# Design review: a minibinder against an alphaproteobacterial histidine kinase

The surface covered by the binder spanned helices, loops and strands of a histidine kinase from Alphaproteobacteria, mixing hydrophobic patches with charged side chains. The target sequence may represent just one domain of that protein. Every structure and binding effect described here was predicted by computation, and none was measured in a laboratory.

Target sequence: MKLLTVKELQARIAEVEGAKASAALKAQHAEDEEKRALLERLTKPSGLSDDEVMEKASIIINRAVENGQMSVQVFRFPHSLCSDNGRAINQAEAGWEATLTGIPREIYDFWKRQLQPRGYHIRYETINYPGGMPGDVGIILSWG

Starting binder, 64 residues: QPLYFSRRERRRARRALRRLLRLEKRMEEEGEEGATEEEKAERRELAYIVLFNALAILYGSSSQ

Folding the sequences together gives this model.
């Protein structure tokens, strides 16, 4: 039979829609898994030398200067990478530096060794509030 | 000014992440004595790509 009934066509449409929804869920699950894997990797040392990080910092800074900027966000990370889930940063409490872990901590230490002596300032600040609760932290480097 | 990431940049970063994680798992299973200098150099290059483009992986799916 070349021609299906309307009921048969409706069943085939429902089947196609179900397959599309299933594929979308699988793709979302894969993205979520990759994000979790990246976040876990960010808890560990980069393995990069100061020279390698300096090369990147120079590229980022020079691009921002060419655009007339006096500051640049160099990184963004979820509060889960802070030992206190970002509380001290969000409250602007003294000692917030001690709550940094992983790559966020490595960036701070690099700044202290290499950029602070050159006159650069750094700040960590909560940049969004999903559901009214502190979310991601931005790392901002400034020279003006 | 939020960072902008193309779909191509995001795909490159995701591939680098998958390769980095596979390489690091293999190196851990083989131990430090089993890792060649080529493997160590590859790990550093992949780590560089992943960390430079981490935002594309974390936030790129909601771009545009």
């Amino acid at each position: 039979m070349k021609l299906l009934t309307v009921k048969e066509l409706q069943a085939r449409i429902a089947e196609v829609e179900g397959a599309k929804a299933s594929a979308a869920l699988k793709a979302q699950h894969a993205e979520d898994e990759e994000k979790r894997a990246l976040l876990e990797r960010l808890t560990k040392p980069s393995g990069l030398s100061d020279d390698e990080v300096m090369e990147k910092a120079s590229i980022i800074i020079n691009r921002a200067v060419e655009n007339g900027q006096m500051s640049v966000q160099v990184f963004r990370f979820p509060h889960s990478l802070c030992s206190d889930n970002g509380r001290a940063i969000n409250q602007a409490e003294a000692g917030w530096e001690a709550t940094l872990t992983g790559i966020p901590r490595e960036i701070y230490d690099f700044w202290k060794r290499q950029l602070q002596p050159r006159g650069y300032h750094i700040r960590y600040e909560t940049i969004n509030y999903p559901g009214g609760m502190p979310g991601d932290v931005g790392i901002i480097l400034s020279w003006g | 000014q939020p960072l902008y990431f193309s779909r191509r940049e995001r795909r490159r970063a995701r591939r680098a992440l998958r390769r980095l994680l596979r390489l690091e798992k293999r190196m851990e299973e083989e131990g430090e004595e089993g890792a060649t200098e080529e493997e160590k150099a590859e790990r550093r290059e992949l780590a560089y790509i992943v960390l430079f483009n981490a935002l594309a992986i974390l936030y790129g799916s909601s771009s545009q």

The binder's first helix lay along target E31, E34, L38 and R41. Its second helix covered target L48, K56, I60, F75 and I103, and the following loop reached target R76 and D136. Each mutant was built on, and compared with, the best design so far, called the reference.

## 1. Positions 14, 17 and 59

The first mutant swapped R to Y at position 14, L to D at position 17 and Y to F at position 59, and predicted affinity fell sharply. Binder Y14 rested on target E34 and A37 but could not reproduce arginine's salt bridge to E34. Binder D17 left target L38 to pair with R41. Without its hydroxyl, binder F59 lost the hydrogen bond to target D136 and lay against I60 and V72 instead of R76. The whole pose shifted, so no single swap could be blamed.

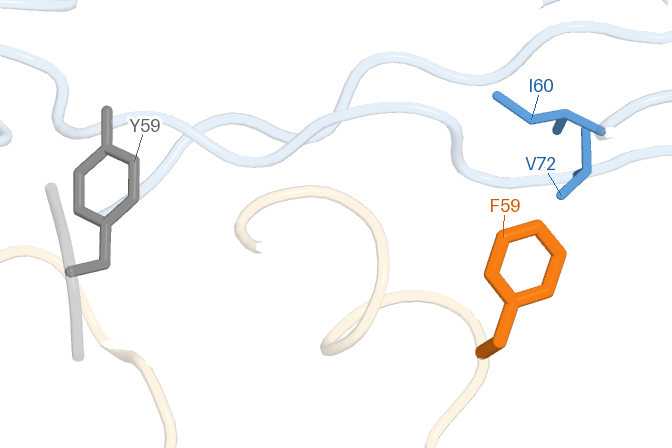
Y to F at position 59 near target I60 and V72, with the old binder laid onto the new pose, the old side chain gray, the new one orange and target residues blue. Here and below, any dashes link polar atoms that lie close in one sampled model; a bond that most other predictions lack is treated as absent in the text.

## 2. Positions 14, 51 and 52

Swapping R to P at position 14, L to I at position 51 and F to W at position 52 gave a poorer predicted binder than the reference. Binder I51 and W52 kept their predecessors' partners. Binder P14, however, only grazed target E34, and binder R10 lost its salt bridge to target E31. Proline removed a charge and tends to disrupt helices, making it a plausible, though unproven, cause.

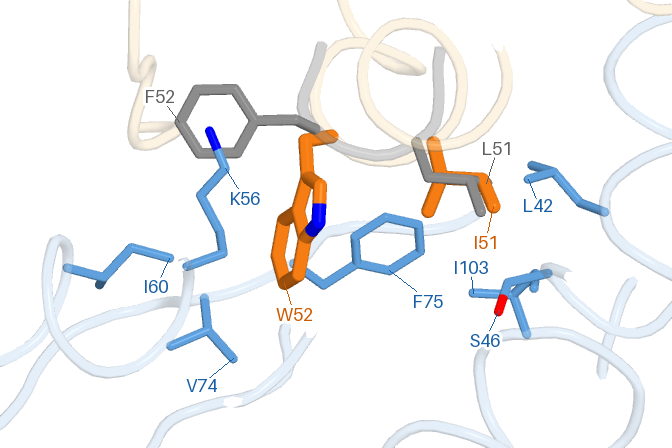
L to I at position 51 and F to W at position 52, with target S46, K56, I60 and I103.

## 3. Position 24

With E to K at position 24, modelled binding deteriorated greatly. Binder E24 had packed against target R41 and formed a salt bridge with it, whereas the mutant could not be placed reliably. Turning an attractive charge pair into a repulsive one was the likely cause.

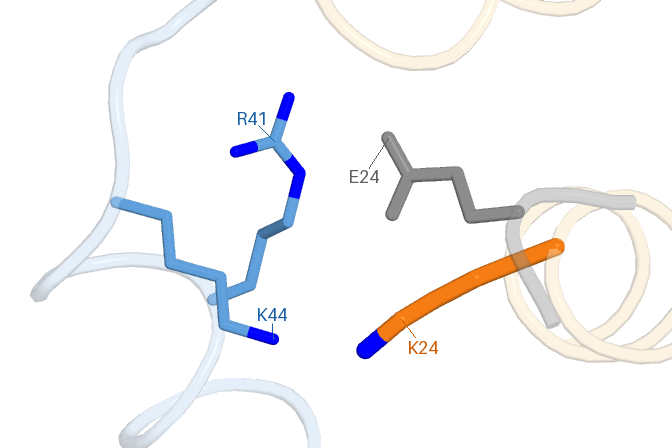
E to K at position 24, with target R41 and K44.

## 4. Position 20

Once the binder acquired L to R at position 20, the complex was expected to be far less stable. Binder L20 had leaned on target R41, and no trustworthy pose emerged with arginine in its place. A second positive charge beside R41 was probably unwelcome.

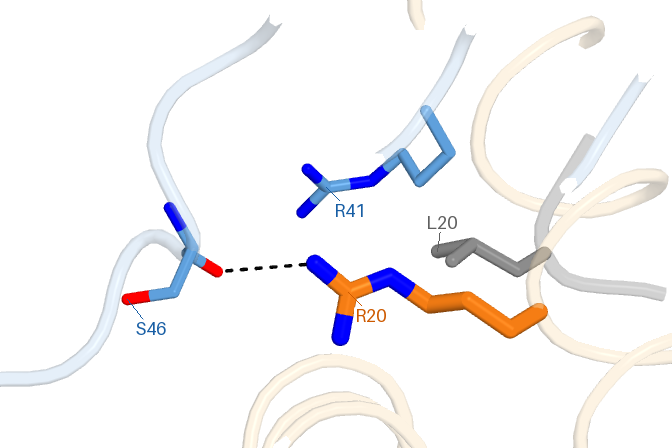
L to R at position 20, with target R41 and S46.

## 5. Positions 24 and 52

E to V at position 24 with F to E at position 52 left predicted affinity greatly diminished, and the binding mode was uncertain. Valine could not supply the salt bridge to target R41, while glutamate replaced a ring that had covered target K56 and I60. Either loss might have sufficed.

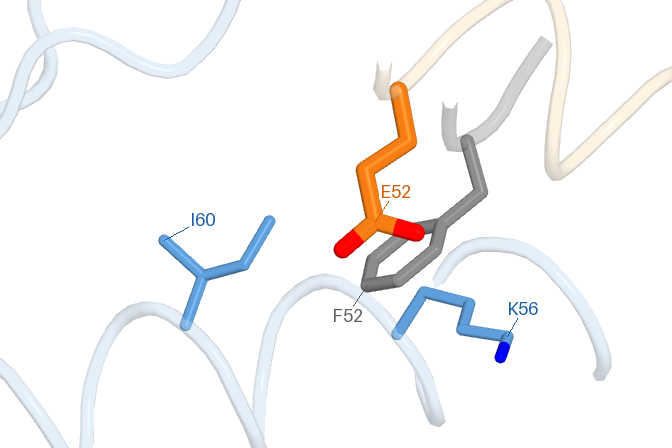
F to E at position 52, with target K56 and I60.

## 6. Positions 48 and 60

Y to L at position 48, together with G to P at position 60, appeared to improve predicted binding, and this mutant became the reference. Binder Y48 had touched target L48 and K56, hydrogen bonding to the latter, whereas the leucine kept only the hydrophobic contact with target L48. Binder P60 settled against target K35, where glycine had made no lasting contact, and may also have stiffened the loop. The hydrogen bond thus seemed dispensable, although the two swaps could not be credited separately.

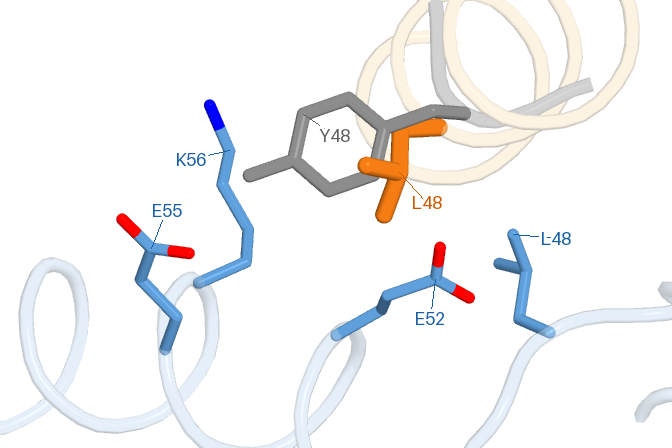
Y to L at position 48, with target L48, E52 and K56.

## 7. Positions 18 and 59

After R to N at position 18 and Y to Q at position 59, predicted affinity dropped steeply. Binder N18 hardly reached target E34, with which arginine had formed a salt bridge. Binder Q59 only brushed target E31 and R76, losing tyrosine's packing and its hydrogen bond to target D136. Binder L58 and P60 also came away from target L39 and K35, suggesting that the loop had loosened.

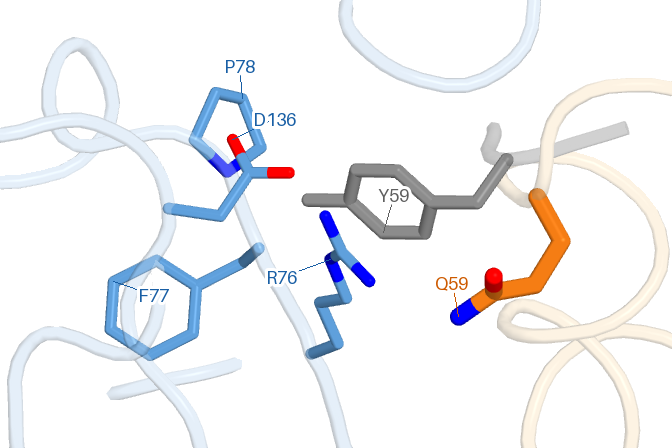
Y to Q at position 59, with target R76, F77, P78 and D136.

## 8. Positions 17 and 57

L to D at position 17 with I to L at position 57 made a much poorer predicted binder than the reference, with no dependable pose. Both original residues had packed against target L38. Aspartate, also present in mutant 1, seemed the likelier problem, since a charge suits a hydrophobic contact badly, but neither swap was tested alone.

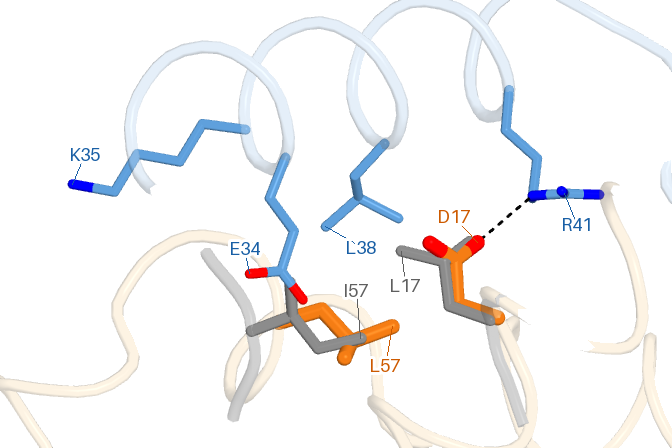
L to D at position 17 and I to L at position 57, with target E34, K35, L38 and R41.

## 9. Position 55

With L to R at position 55, modelled binding improved, and the swap entered the reference. Binder L55 had simply rested on target R76. Arginine extended along target V74, F75 and R76 and hydrogen bonded to the backbone of Q73. A hydrogen-bond donor probably suited this strand's exposed backbone well enough to offset the positive charge of R76.

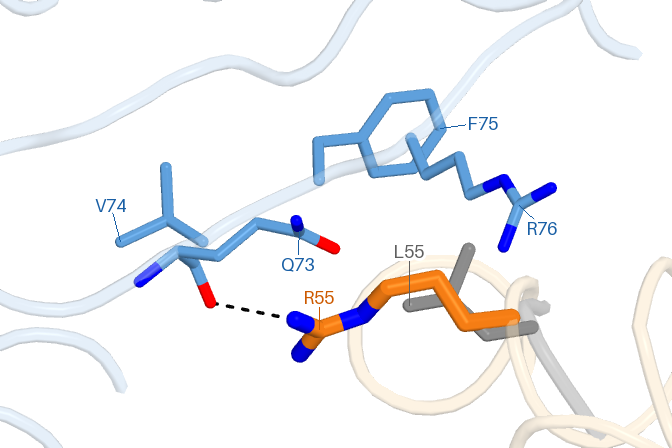
L to R at position 55, with target Q73, V74, F75 and R76.

## 10. Positions 48 and 55

Given L to Y at position 48 and R to L at position 55, the complex was predicted to be much less stable. Both swaps restored starting residues. Binder L55 touched only target R76, giving up the backbone hydrogen bond, while binder Y48 lay against target L48 and E52. Binder R43 also lost its hydrogen bond to the backbone of target G47. The result agreed with mutant 9, though position 48 may have contributed.

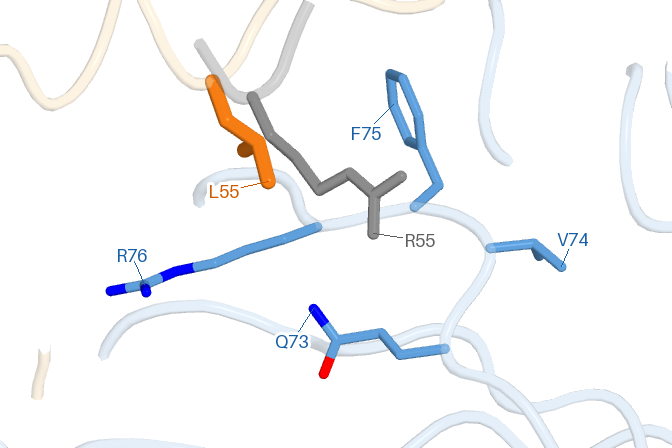
R to L at position 55, with target Q73, V74, F75 and R76.

## 11. Position 51

L to I at position 51 retained the reference's predicted affinity and was not adopted. Either isomer packed against target S46 and I103, so branching seemed to matter little there. In hindsight, this pointed to the other two swaps as the trouble in mutant 2.

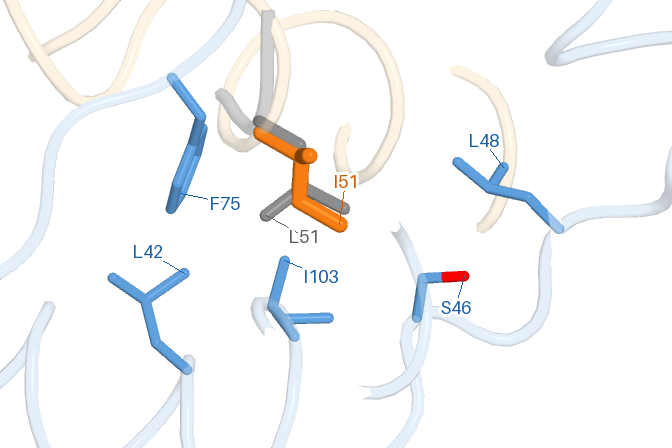
L to I at position 51, with target L42, S46, L48, F75 and I103.

## 12. Position 19

R to E at position 19 appeared to have little effect on computed binding, and the reference stood. Neither residue held a steady contact with the target, which probably explained why a charge reversal was tolerated.

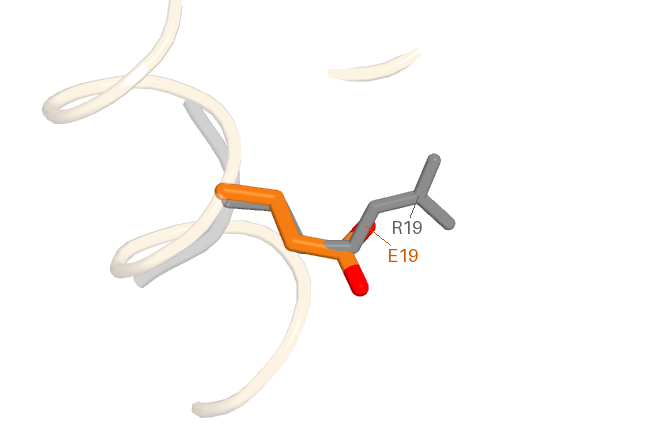
R to E at position 19, with no target residue near enough to draw.

## 13. Positions 50 and 55

With V to G at position 50 and R to Q at position 55, predicted affinity stayed about level, so the reference was kept. Binder position 50 only skimmed target L38 either way. Binder Q55 hydrogen bonded to the backbone of target V74 and R76, suggesting that a neutral amide could stand in for arginine. The binder's N-terminus gained contacts with target I60, V72 and Q73, perhaps balancing those lost by binder L51, F52 and P60.

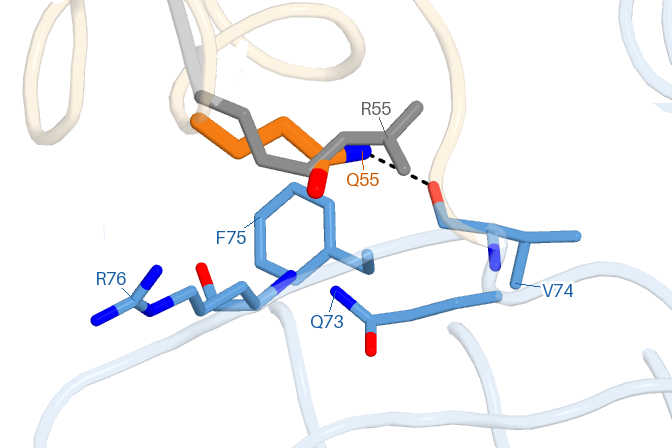
R to Q at position 55, with target Q73, V74, F75 and R76.

## 14. Positions 55 and 59

R to L at position 55 with Y to N at position 59 gave a far weaker predicted binder than the reference. Binder L55 again offered no hydrogen bond to the strand, and binder N59 seemed too short to engage target R76 and D136 properly. Binder R10 and P60 also lost their holds on target E31 and K35.

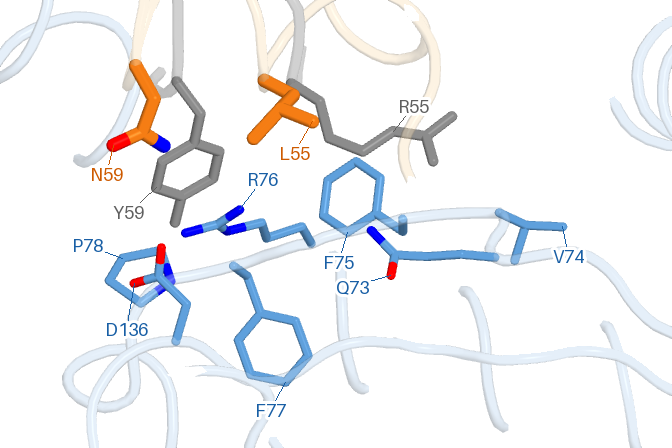
R to L at position 55 and Y to N at position 59, with target Q73, V74, F75, R76 and D136.

## 15. Position 45

With E to R at position 45, modelled binding held steady, and the reference was unchanged. Like position 19, this binder site made no persistent target contact with either charge.

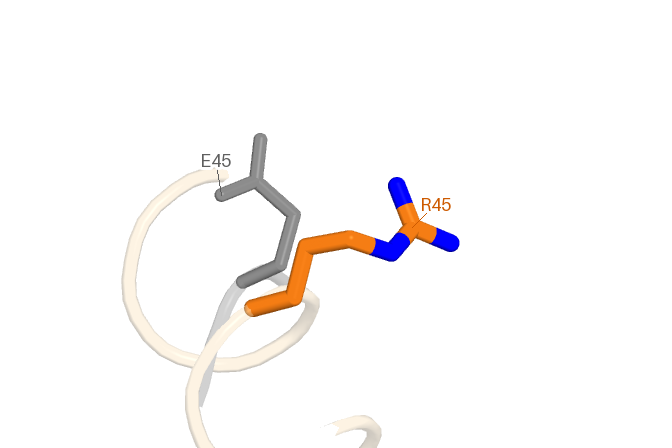
E to R at position 45, with no target residue near enough to draw.

## 16. Positions 20 and 44

When the binder took L to D at position 20 and R to N at position 44, the complex was expected to be considerably less stable. Binder D20 formed a salt bridge with target R41, which leucine had by then only grazed, but binder E24 lost its own. The new acid therefore seemed to take over a partner without adding one. Binder N44 still touched target L48 and E52, but a hydrogen bond replaced arginine's salt bridge to E52. Either change could have been costly.

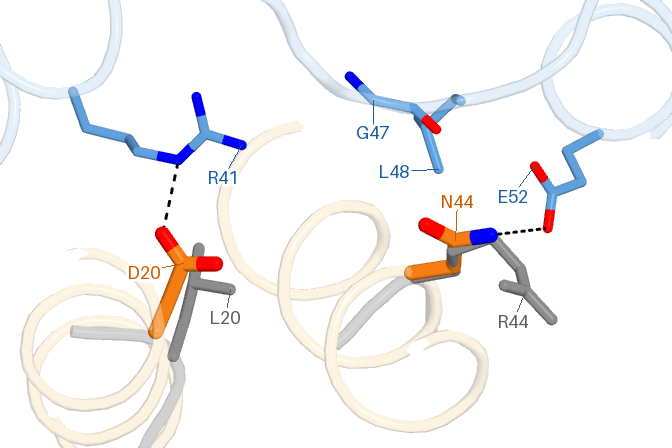
L to D at position 20 and R to N at position 44, with target R41, G47, L48 and E52.

## 17. Positions 34, 51 and 55

G to N at position 34, L to I at position 51 and R to N at position 55 together raised predicted affinity, and all were carried forward. Binder N34, like glycine, stayed clear of steady target contact, and binder I51 kept target S46 and I103. Binder N55 packed against target F75 and R76, hydrogen bonding to the backbone of R76 instead of Q73.

The binder's Q1 and P2 gained contacts around target Q69 and Q73. Binder R43 moved away from the like charge of target R41, though it lost its backbone hydrogen bonds to target S46 and G47. Since I51 alone had been neutral, N55 was a plausible contributor, but N34 could not be excluded.

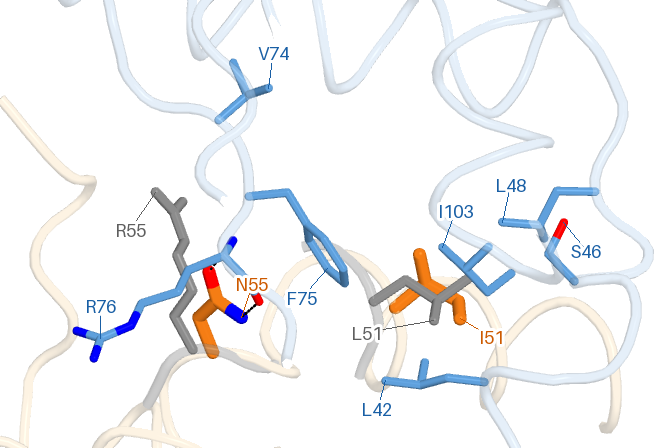
L to I at position 51 and R to N at position 55, with target S46, V74, F75, R76 and I103.

## 18. Positions 21 and 55

L to Q at position 21 with N to D at position 55 appeared to impair predicted binding, so neither was kept. Binder position 21 had only marginal contact before and after. Binder D55 scarcely met target R76 despite their opposite charges, and the backbone hydrogen bond and the N-terminal contacts of Q1 and P2 disappeared. Aspartate lacks asparagine's side-chain donor, which may explain the decline, although Q21 was not tested separately.

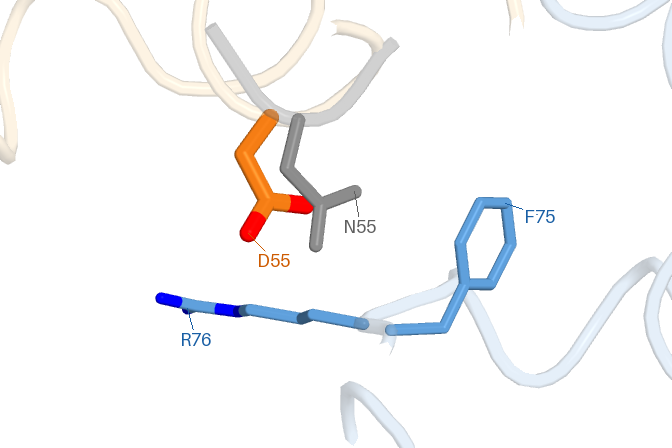
N to D at position 55, with target F75 and R76.

## The resulting design and what the target wants

Mutant 17 was the best design overall, with a confidently modelled interface and far better predicted binding than the start. It differed from the starting binder by N34, L48, I51, N55 and P60.

Final sequence: QPLYFSRRERRRARRALRRLLRLEKRMEEEGEENATEEEKAERRELALIVIFNANAILYPSSSQ

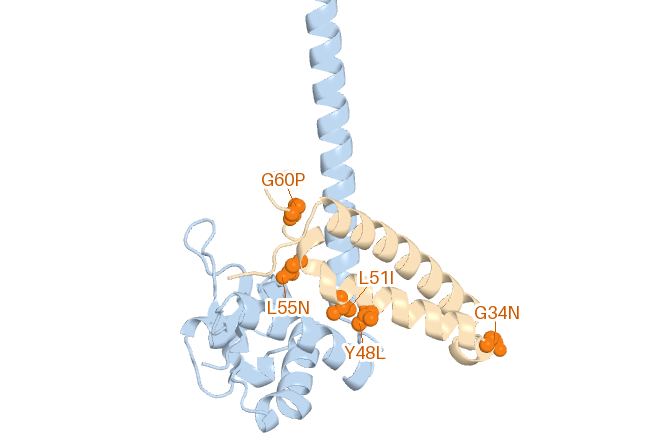
The whole final complex, with the target pale blue, the binder pale orange and side chains that differ from the start shown as orange spheres.

The predictions favored an acid at binder position 24 facing target R41, and arginines at binder positions 10, 14 and 44 facing target E31, E34 and E52. They favored hydrophobic side chains at binder positions 17, 57 and 58 around target L38, at 51 against target I103, and at 52 over target K56 and I60. Binder L48 and P60 were favored as a pair.

Along the target strand, the predictions favored a hydrogen-bond donor at binder position 55, with arginine, glutamine and asparagine all reaching the backbone. Tyrosine at binder position 59 supplied both packing on target R76 and a hydroxyl for D136, and every mutant that replaced it fared much worse, though always alongside other swaps.

The clearest thing to avoid was a positive charge at binder position 20 or 24, beside target R41. Aspartate at binder positions 17, 20 or 55 and proline at 14 also occurred only in mutants with weaker predicted binding. Binder positions 19 and 45 tolerated charge reversal, with no predicted gain.